The target was a MoxR-like ATPase from Bacillota, possibly a single domain of it.

Target sequence: MELNQIKDLMQRVKENIRKVIVGKDEIIDLLQIALISSGHVLLEDVPGTGKTLIAKAMAKSLDTSFKRIQFTPDLLPSDLSGINFFNQKESRFEFRPGPIFSNILLADEINRATPRTQSSLLECMEERQVTVDGETRMLKRPFMVVATQNPIDIQVHFRFPRHSLTVSL

Starting minibinder sequence: MKKKTRKELREEMIDLALEMAYITYKLQYEHGIEDFDDVDFDDPEQKKYYERFDELVKRFNEAAKEFNKQ

Predicted structure:
Amino acid sequence: MELNQIKDLMQRVKENIRKVIVGKDEIIDLLQIALISSGHVLLEDVPGTGKTLIAKAMAKSLDTSFKRIQFTPDLLPSDLSGINFFNQKESRFEFRPGPIFSNILLADEINRATPRTQSSLLECMEERQVTVDGETRMLKRPFMVVATQNPIDIQVHFRFPRHSLTVSL
Amino acid sequence: MKKKTRKELREEMIDLALEMAYITYKLQYEHGIEDFDDVDFDDPEQKKYYERFDELVKRFNEAAKEFNKQ
């Protein structure tokens, strides 16, 4: 795949998002930058900026899945990763995946959760996998987290795995 | 000296991210490298890609820092 083809795809995705979102080119560009570099984004953002709609529109434009989770003090690591439960009809344990099993995850107000739950998210982002009850499951590709906290002004903190960068287009 | 606008910084970051992604793609498909820790520095091409990628990350981080300052 040539770089010009990737750039054209990015522009088409941006134009699709702009059909439903007006005046948010900055956020659209930042999310696309993270996606093409296999990074993640932390936004210090003002509520009501339309980030949920933008992230959802981006996922739809790429035919990928979108999940949103609100971080709260009660949120547990298993709320991110998922659980095994017994299915009586099928007489077996079944895995119910958590929101981490998506292409684009919006994690709102991550600072409201405990350090344990925050660390669980960071580990998943770094390792691109999760282990539940001794079974390791790979996360989707592409996988991008858009996290938010304490909005003051829009500031962007990119997280790039130093050791790997995967293009998912 | 004239400062870059936020738009110019975003455009620079896009170009840097595209080149970083291209390098990763080349390492994966031409050398089977999925982790930069596995780069063979005795191979001149792999070394060149690694050093270029490291340079691009530094430039990207500088642009991102300036973008956040305004």

All structures and outcomes described here were computed, and none was measured.

Trial 1, R6V+L18M, was predicted to diminish binding sharply. In the binder's first helix, Arg6 had formed a salt bridge with target Glu26, and Leu18 had rested against target Ile6, Lys7, Met10 and Ile36. Valine cannot form that bridge, and methionine is more flexible than leucine. The variant could not be placed reliably on the target, however, and the effects of the two edits could not be separated.

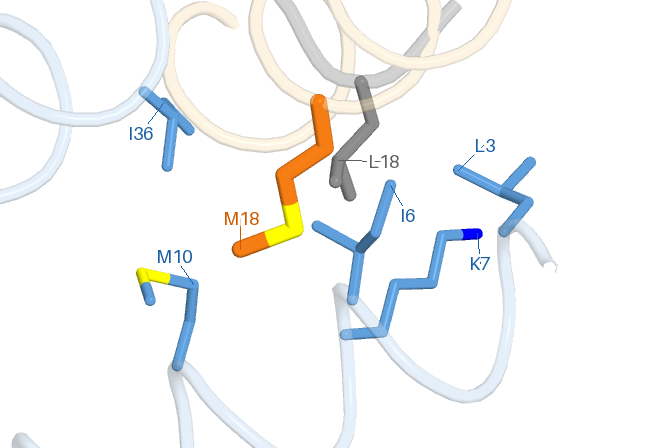
L18M is shown near target Leu3, Ile6, Lys7, Met10 and Ile36, with the old side chain gray, the new one orange and target residues blue. These views use one predicted model apiece and draw its polar contacts as dashes; a bond that most other predictions lack is treated as absent in the text.

In trial 2, D15N left predicted binding essentially unchanged. Binder Asp15, in the first helix, had paired with target Lys7, whereas the neutral asparagine found no lasting partner. That salt bridge therefore seemed to contribute little.

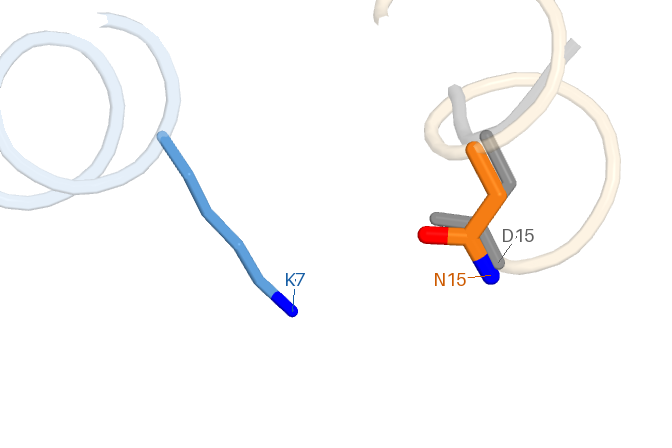
D15N is shown beside target Lys7.

With R6K+I14F in trial 3, the modelled interaction stayed about as strong as in the starting design. Binder Lys6 preserved the salt bridge to target Glu26. Further along the first helix, Ile14 had touched target Asp29 and Ile33, while Phe14 reached Met10, Ile33 and Ile36. Binder Met13, Leu18 and Phe53 also gained contacts with target Phe158, Leu3 and Pro161, respectively, but these brought no net benefit.

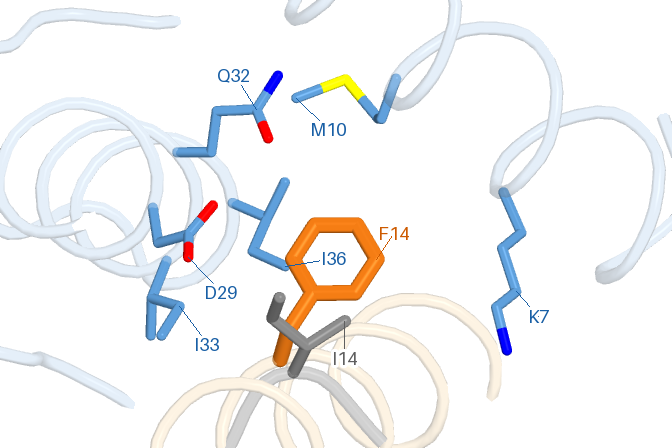
I14F is shown among target Lys7, Met10, Asp29, Gln32, Ile33 and Ile36.

Trial 4 tested I14F alone, which was predicted to strengthen binding. The binder's new ring gave up the isoleucine's contact with target Asp29 and lay against Lys7, Met10, Ile33 and Ile36. A larger nonpolar side chain probably covered this mostly hydrophobic helical surface more fully. The comparison with trial 3 suggested that R6K had offset the gain, despite keeping its salt bridge. I14F was carried forward in the running best.

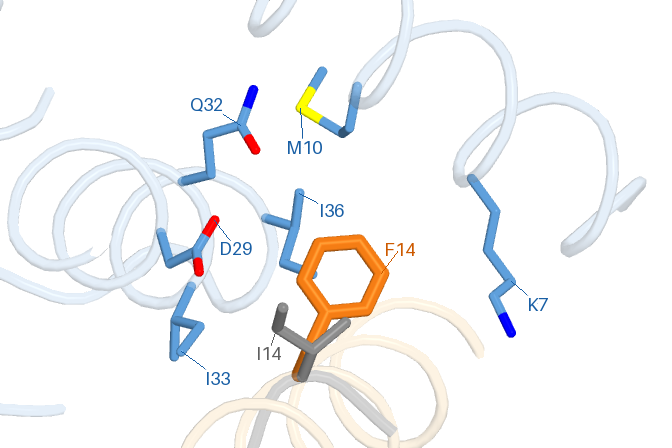
I14F is shown with target Lys7, Met10, Asp29, Gln32, Ile33 and Ile36.

L18A, in trial 5, was expected neither to help nor to hurt. Binder Leu18 had contacted target Ile6, Lys7 and Ile36, of which alanine retained only Lys7. One helical turn away, binder Tyr22 gained a hydrogen bond and side-chain contact with target Glu2, which may have compensated. A large side chain at position 18 appeared to be dispensable.

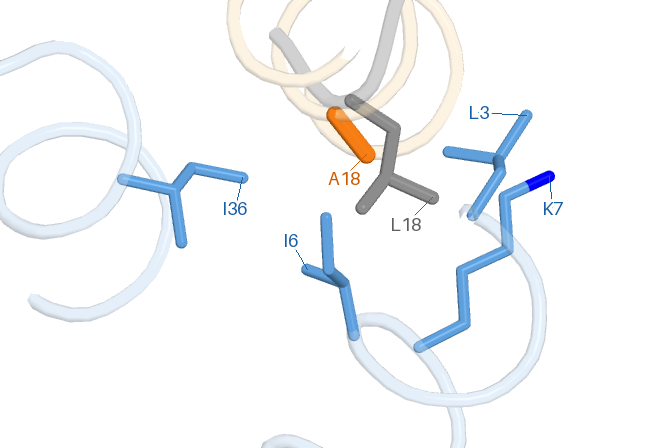
L18A is shown facing target Leu3, Ile6, Lys7 and Ile36.

Trial 6 introduced L18M+F67S, and the modelled interaction became much weaker. Binder Leu18 had met target Ile6, Lys7 and Ile36, while Phe67, in the binder's second helix, had covered target Glu26 and Leu30. No dependable bound arrangement emerged for the variant. Replacing the ring with a small polar serine plausibly uncovered Leu30, but L18M had also been present in trial 1 and could not be excluded as a cause.

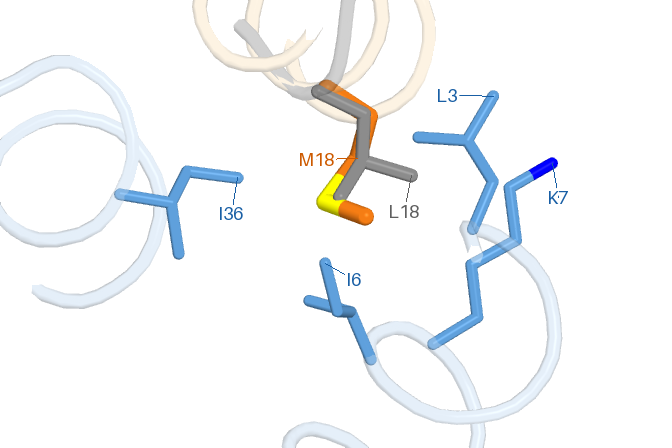
L18M is shown with target Leu3, Ile6, Lys7 and Ile36.

In trial 7, Y50V made no appreciable difference to predicted binding. Tyr50, in the binder's second helix, had hydrogen-bonded to target Arg162. Valine, shorter and lacking a hydroxyl, only grazed that residue, so the hydrogen bond was probably of little importance.

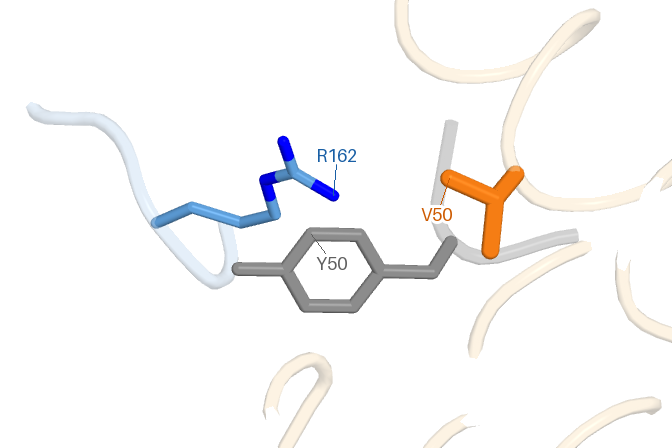
Y50V is shown next to target Arg162.

The Y25N variant of trial 8 was expected to bind about as well as the running best. Tyr25, in the binder's first helix, had only brushed target Met1, and the shorter asparagine made no persistent contact. Binder Phe14 and Asp15 both lost their contacts with target Lys7, while binder Asn68 gained one with target Ser168, with no evident net effect.

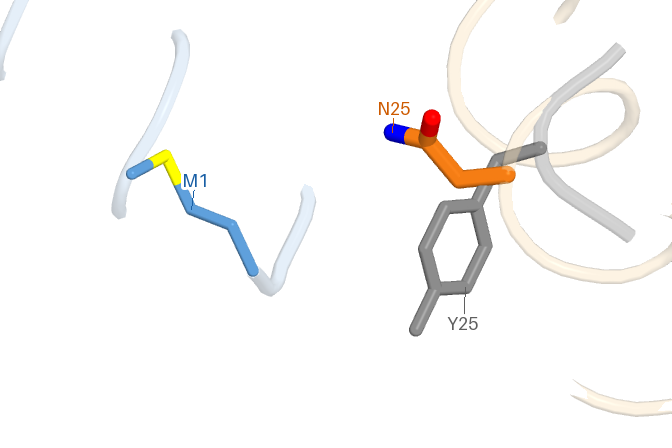
Y25N is shown near target Met1.

For D15R+F36Y in trial 9, predicted binding held level. Arginine at binder position 15 could not pair with the like-charged target Lys7, and binder Phe14 also lost touch with that lysine. In the binder's loop, Phe36 had leaned against target Arg162, which the more polar tyrosine scarcely reached. As in trial 2, the salt bridge to Lys7 seemed expendable.

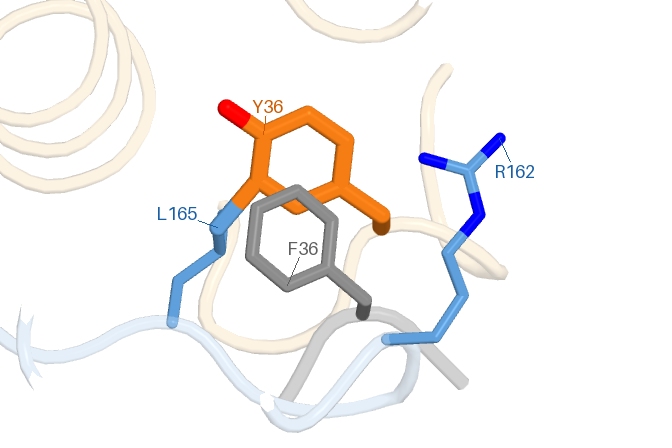
F36Y is shown with target Arg162 and Leu165.

Trial 10 combined A17G+D35R, which was predicted to boost binding. Ala17, in the binder's first helix, had sat against target Ile36 and Ser37, and glycine kept only a glancing contact with them. In the binder's loop, Asp35 had lacked a stable partner, but Arg35 formed a salt bridge with target Glu127, lay along His163 and hydrogen-bonded to its backbone. The binder shifted, bringing its Thr24 against target Leu165 and Thr166 and its Leu27 against Leu165, while the bridge from binder Asp15 to target Lys7 broke. The long, positive arginine suited an acidic neighbor, and glycine may have made room for the shift, but neither edit was tested alone. Both entered the running best.

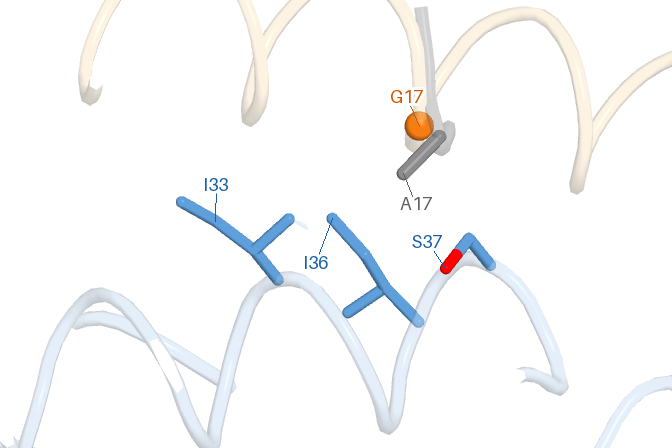
A17G is shown opposite target Ile33, Ile36 and Ser37.

A21L, in trial 11, left the modelled interaction at about the same strength. Ala21, in the binder's first helix, had hardly reached target Ile36, whereas leucine contacted both Ile6 and Ile36. Binder Asn68 also met target Val156. The contacts did not explain why this added hydrophobic packing brought no gain.

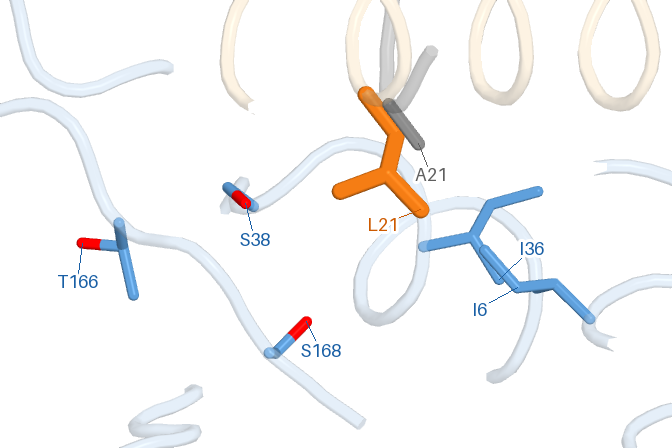
A21L is shown among target Ile6, Ile36, Ser38, Thr166 and Ser168.

In trial 12, E34N was predicted to have little effect on binding. Glu34, in the binder's loop, had formed a backbone-to-backbone hydrogen bond with target Leu165. Asparagine kept it, as would be expected of a bond that involves neither side chain. Binder Asn68 again picked up a contact with target Val156.

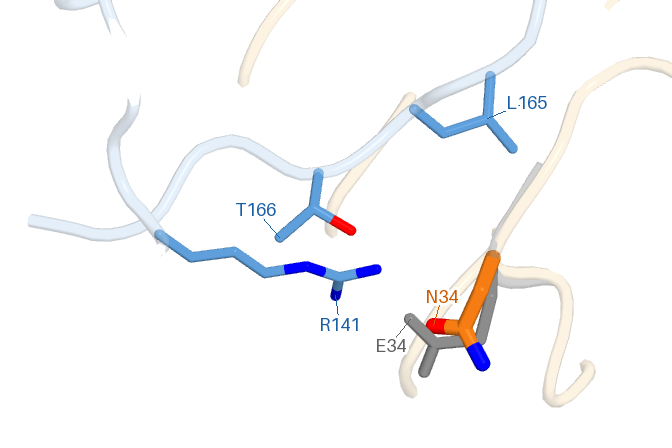
E34N is shown with target Arg141, Leu165 and Thr166.

Trial 13, F14A+F36M, gave a variant expected to be a far weaker binder. Binder Phe14 had spanned target Met10, Ile33 and Ile36, but alanine reached only Ile33. Binder Phe36 had contacted target Arg162 and Leu165, and methionine held neither. The binder moved, its Thr24 and Leu27 lost the contacts gained in trial 10, and its Val57 met target His163. Loss of hydrophobic cover at position 14 fitted the lesson of trial 4, although removal of the loop's ring could also have contributed.

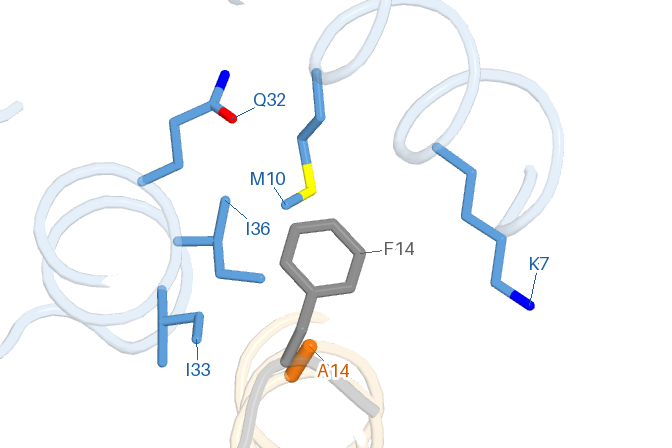
F14A is shown facing target Lys7, Met10, Gln32, Ile33 and Ile36.

L18F+F60A was predicted to weaken binding in trial 14. Binder Phe18 added target Leu3 and Met10 to the leucine's contacts with Ile6, Lys7 and Ile36. In the binder's second helix, Phe60 had nestled against target Ile33, Phe158 and Phe160, whereas alanine merely skimmed Leu165. The binder shifted: its Phe14 left target Met10 for the polar Asp29 and Gln32, its Met20 and Tyr22 lost target Phe160 and Leu3, and its Asp37 approached the like-charged target Glu127. The space vacated at position 60, crowding by Phe18, or both could have been responsible.

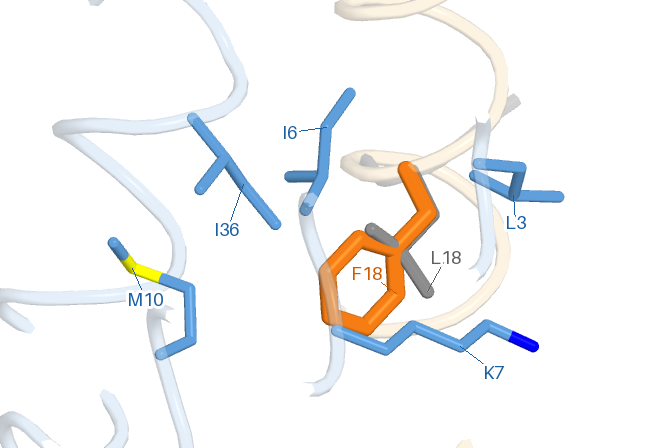
L18F is shown with target Leu3, Ile6, Lys7, Met10 and Ile36.

Trial 15 made the edit F60W, and predicted binding remained comparable to that of the running best. Binder Trp60 kept target Ile33, exchanged Phe158 and Phe160 for Ser37, His163, Ser164 and Leu165, and hydrogen-bonded to Ser37. As the binder repositioned, its Met13 gained a contact with target Leu165, while its Thr24 lost that residue and its Met20 lost target Phe160. The site apparently accepted either aromatic side chain, with gains and losses roughly balancing.

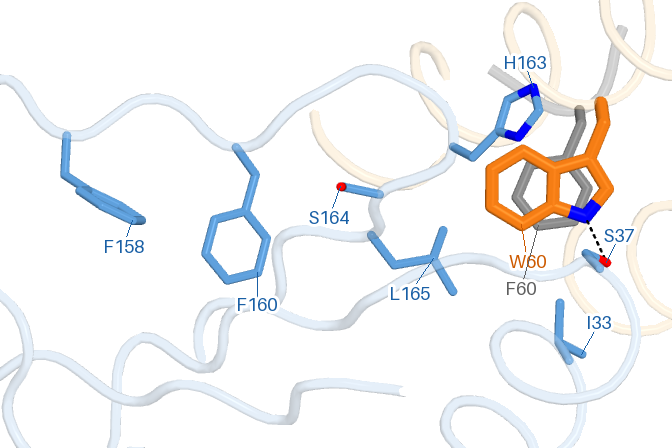
F60W is shown among target Ile33, Ser37, Phe158, Phe160, His163, Ser164 and Leu165.

With L18A+Y25Q in trial 16, the modelled interaction grew stronger. Binder Ala18 kept only target Lys7 from the leucine's contacts. Binder Tyr25 had by then been lying against target Met1 and Val167; glutamine retained Met1 and added a hydrogen bond to its backbone. The binder shifted, so that its Tyr22 met target Glu2 and Ile6 and its Asp15 paired again with target Lys7. Binder Met20 meanwhile released target Phe160, and Thr24 released Leu165 and Thr166.

Glutamine's extra length may have allowed a bond that asparagine had not made in trial 8. L18A alone had been neutral, but on an earlier design, so the gain could not be assigned to Y25Q alone. Both edits were carried into the running best.

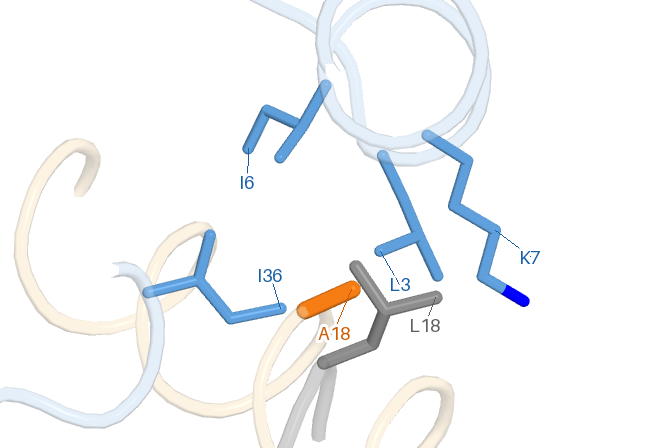
L18A is shown beside target Leu3, Ile6, Lys7 and Ile36.

In trial 17, A18G+E34D was expected to hurt binding. Binder Ala18 had contacted target Lys7, while glycine only brushed Leu3, Ile6 and Ile36, and binder Tyr22 lost its hold on target Glu2, Leu3 and Ile6. In the binder's loop, Glu34 no longer had a regular partner, and Asp34 formed a hydrogen bond through its backbone to target Arg141. Binder Arg35 regained a salt bridge with target Glu127, but binder Asp37 also came near that acid. A second consecutive glycine may have loosened the first helix, though charge repulsion at the loop was also plausible.

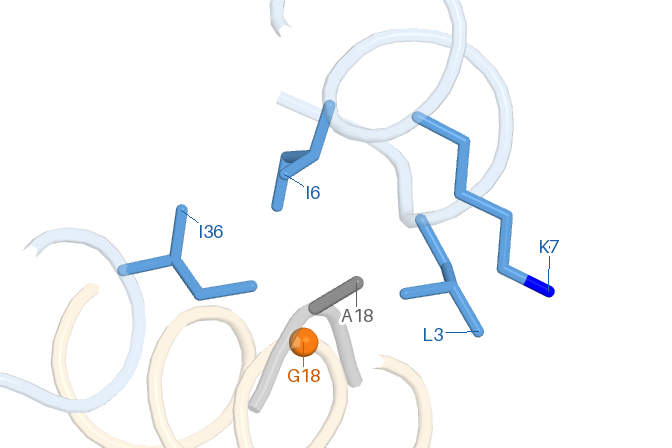
A18G is shown with target Leu3, Ile6, Lys7 and Ile36.

Trial 18, R10D+E34L, was predicted to diminish binding greatly. Arg10, in the binder's first helix, had lain against target Glu26 and Leu30 and formed salt bridges with Glu26 and Asp29, while binder Glu34 had made no consistent contact. The variant had no well-defined position on the target. Placing an aspartate opposite two acidic residues was the likelier cause, although the effect of a leucine in the loop was not tested separately.

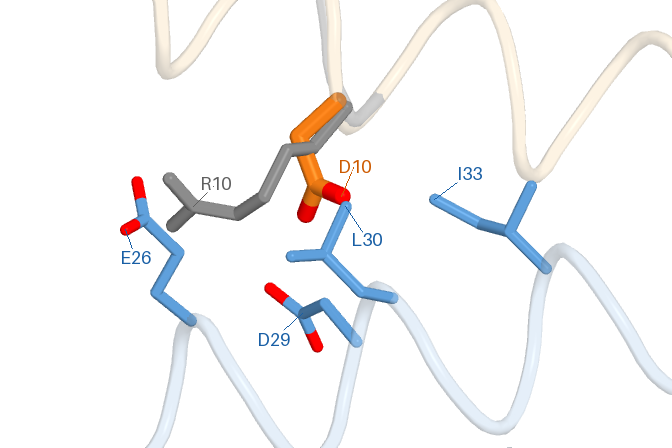
R10D is shown with target Glu26, Asp29, Leu30 and Ile33, with the variant superimposed on the earlier design's pose.

The best design overall came from trial 16 and carried I14F+A17G+L18A+Y25Q+D35R. It was expected to be a much stronger binder than the starting design, and its interface was predicted with confidence.

Final sequence: MKKKTRKELREEMFDLGAEMAYITQKLQYEHGIERFDDVDFDDPEQKKYYERFDELVKRFNEAAKEFNKQ

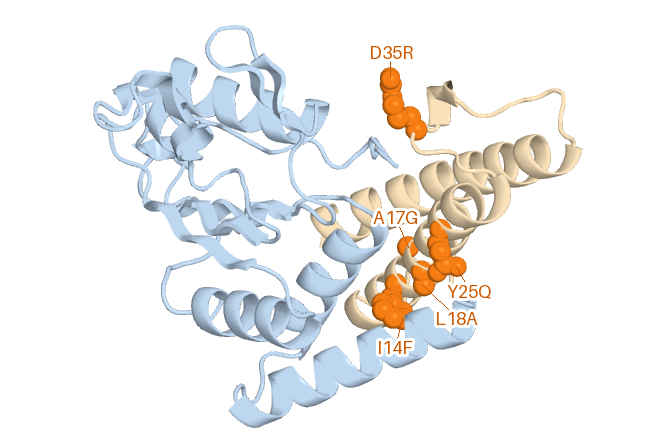
The final complex is shown with the target pale blue, the binder pale orange and side chains that differ from the start as orange spheres.

Taken together, the predictions favored large nonpolar side chains over the target's hydrophobic helical face, with positive charge beside it. The clearest preference was for phenylalanine at binder position 14, covering target Lys7, Met10, Ile33 and Ile36. They also favored keeping an aromatic residue at binder position 60, against target Ile33, Ser37 and Leu165, and binder Phe67 over target Leu30. Binder Arg6 and Arg10 matched the acidic patch of target Glu26 and Asp29, with arginine apparently preferable to lysine at position 6.

Near the target's N-terminus, the favored arrangement on the binder was a small alanine at position 18, Tyr22 against target Glu2, Leu3 and Ile6, and Gln25 bonded to the backbone of target Met1. Binder Gly17 and Arg35 were favored as a pair, although the arginine's salt bridge was absent from the final interface. The binder's Asp15 salt bridge and Tyr50 hydrogen bond appeared optional, and extra bulk at position 21 offered no predicted gain.

The predictions argued against removing the binder's rings at positions 14, 36, 60 and 67, losing its positive charge at 6 or 10, and placing methionine, phenylalanine or glycine at 18. Each of these cautions rested on paired edits, so the individual costs remained uncertain.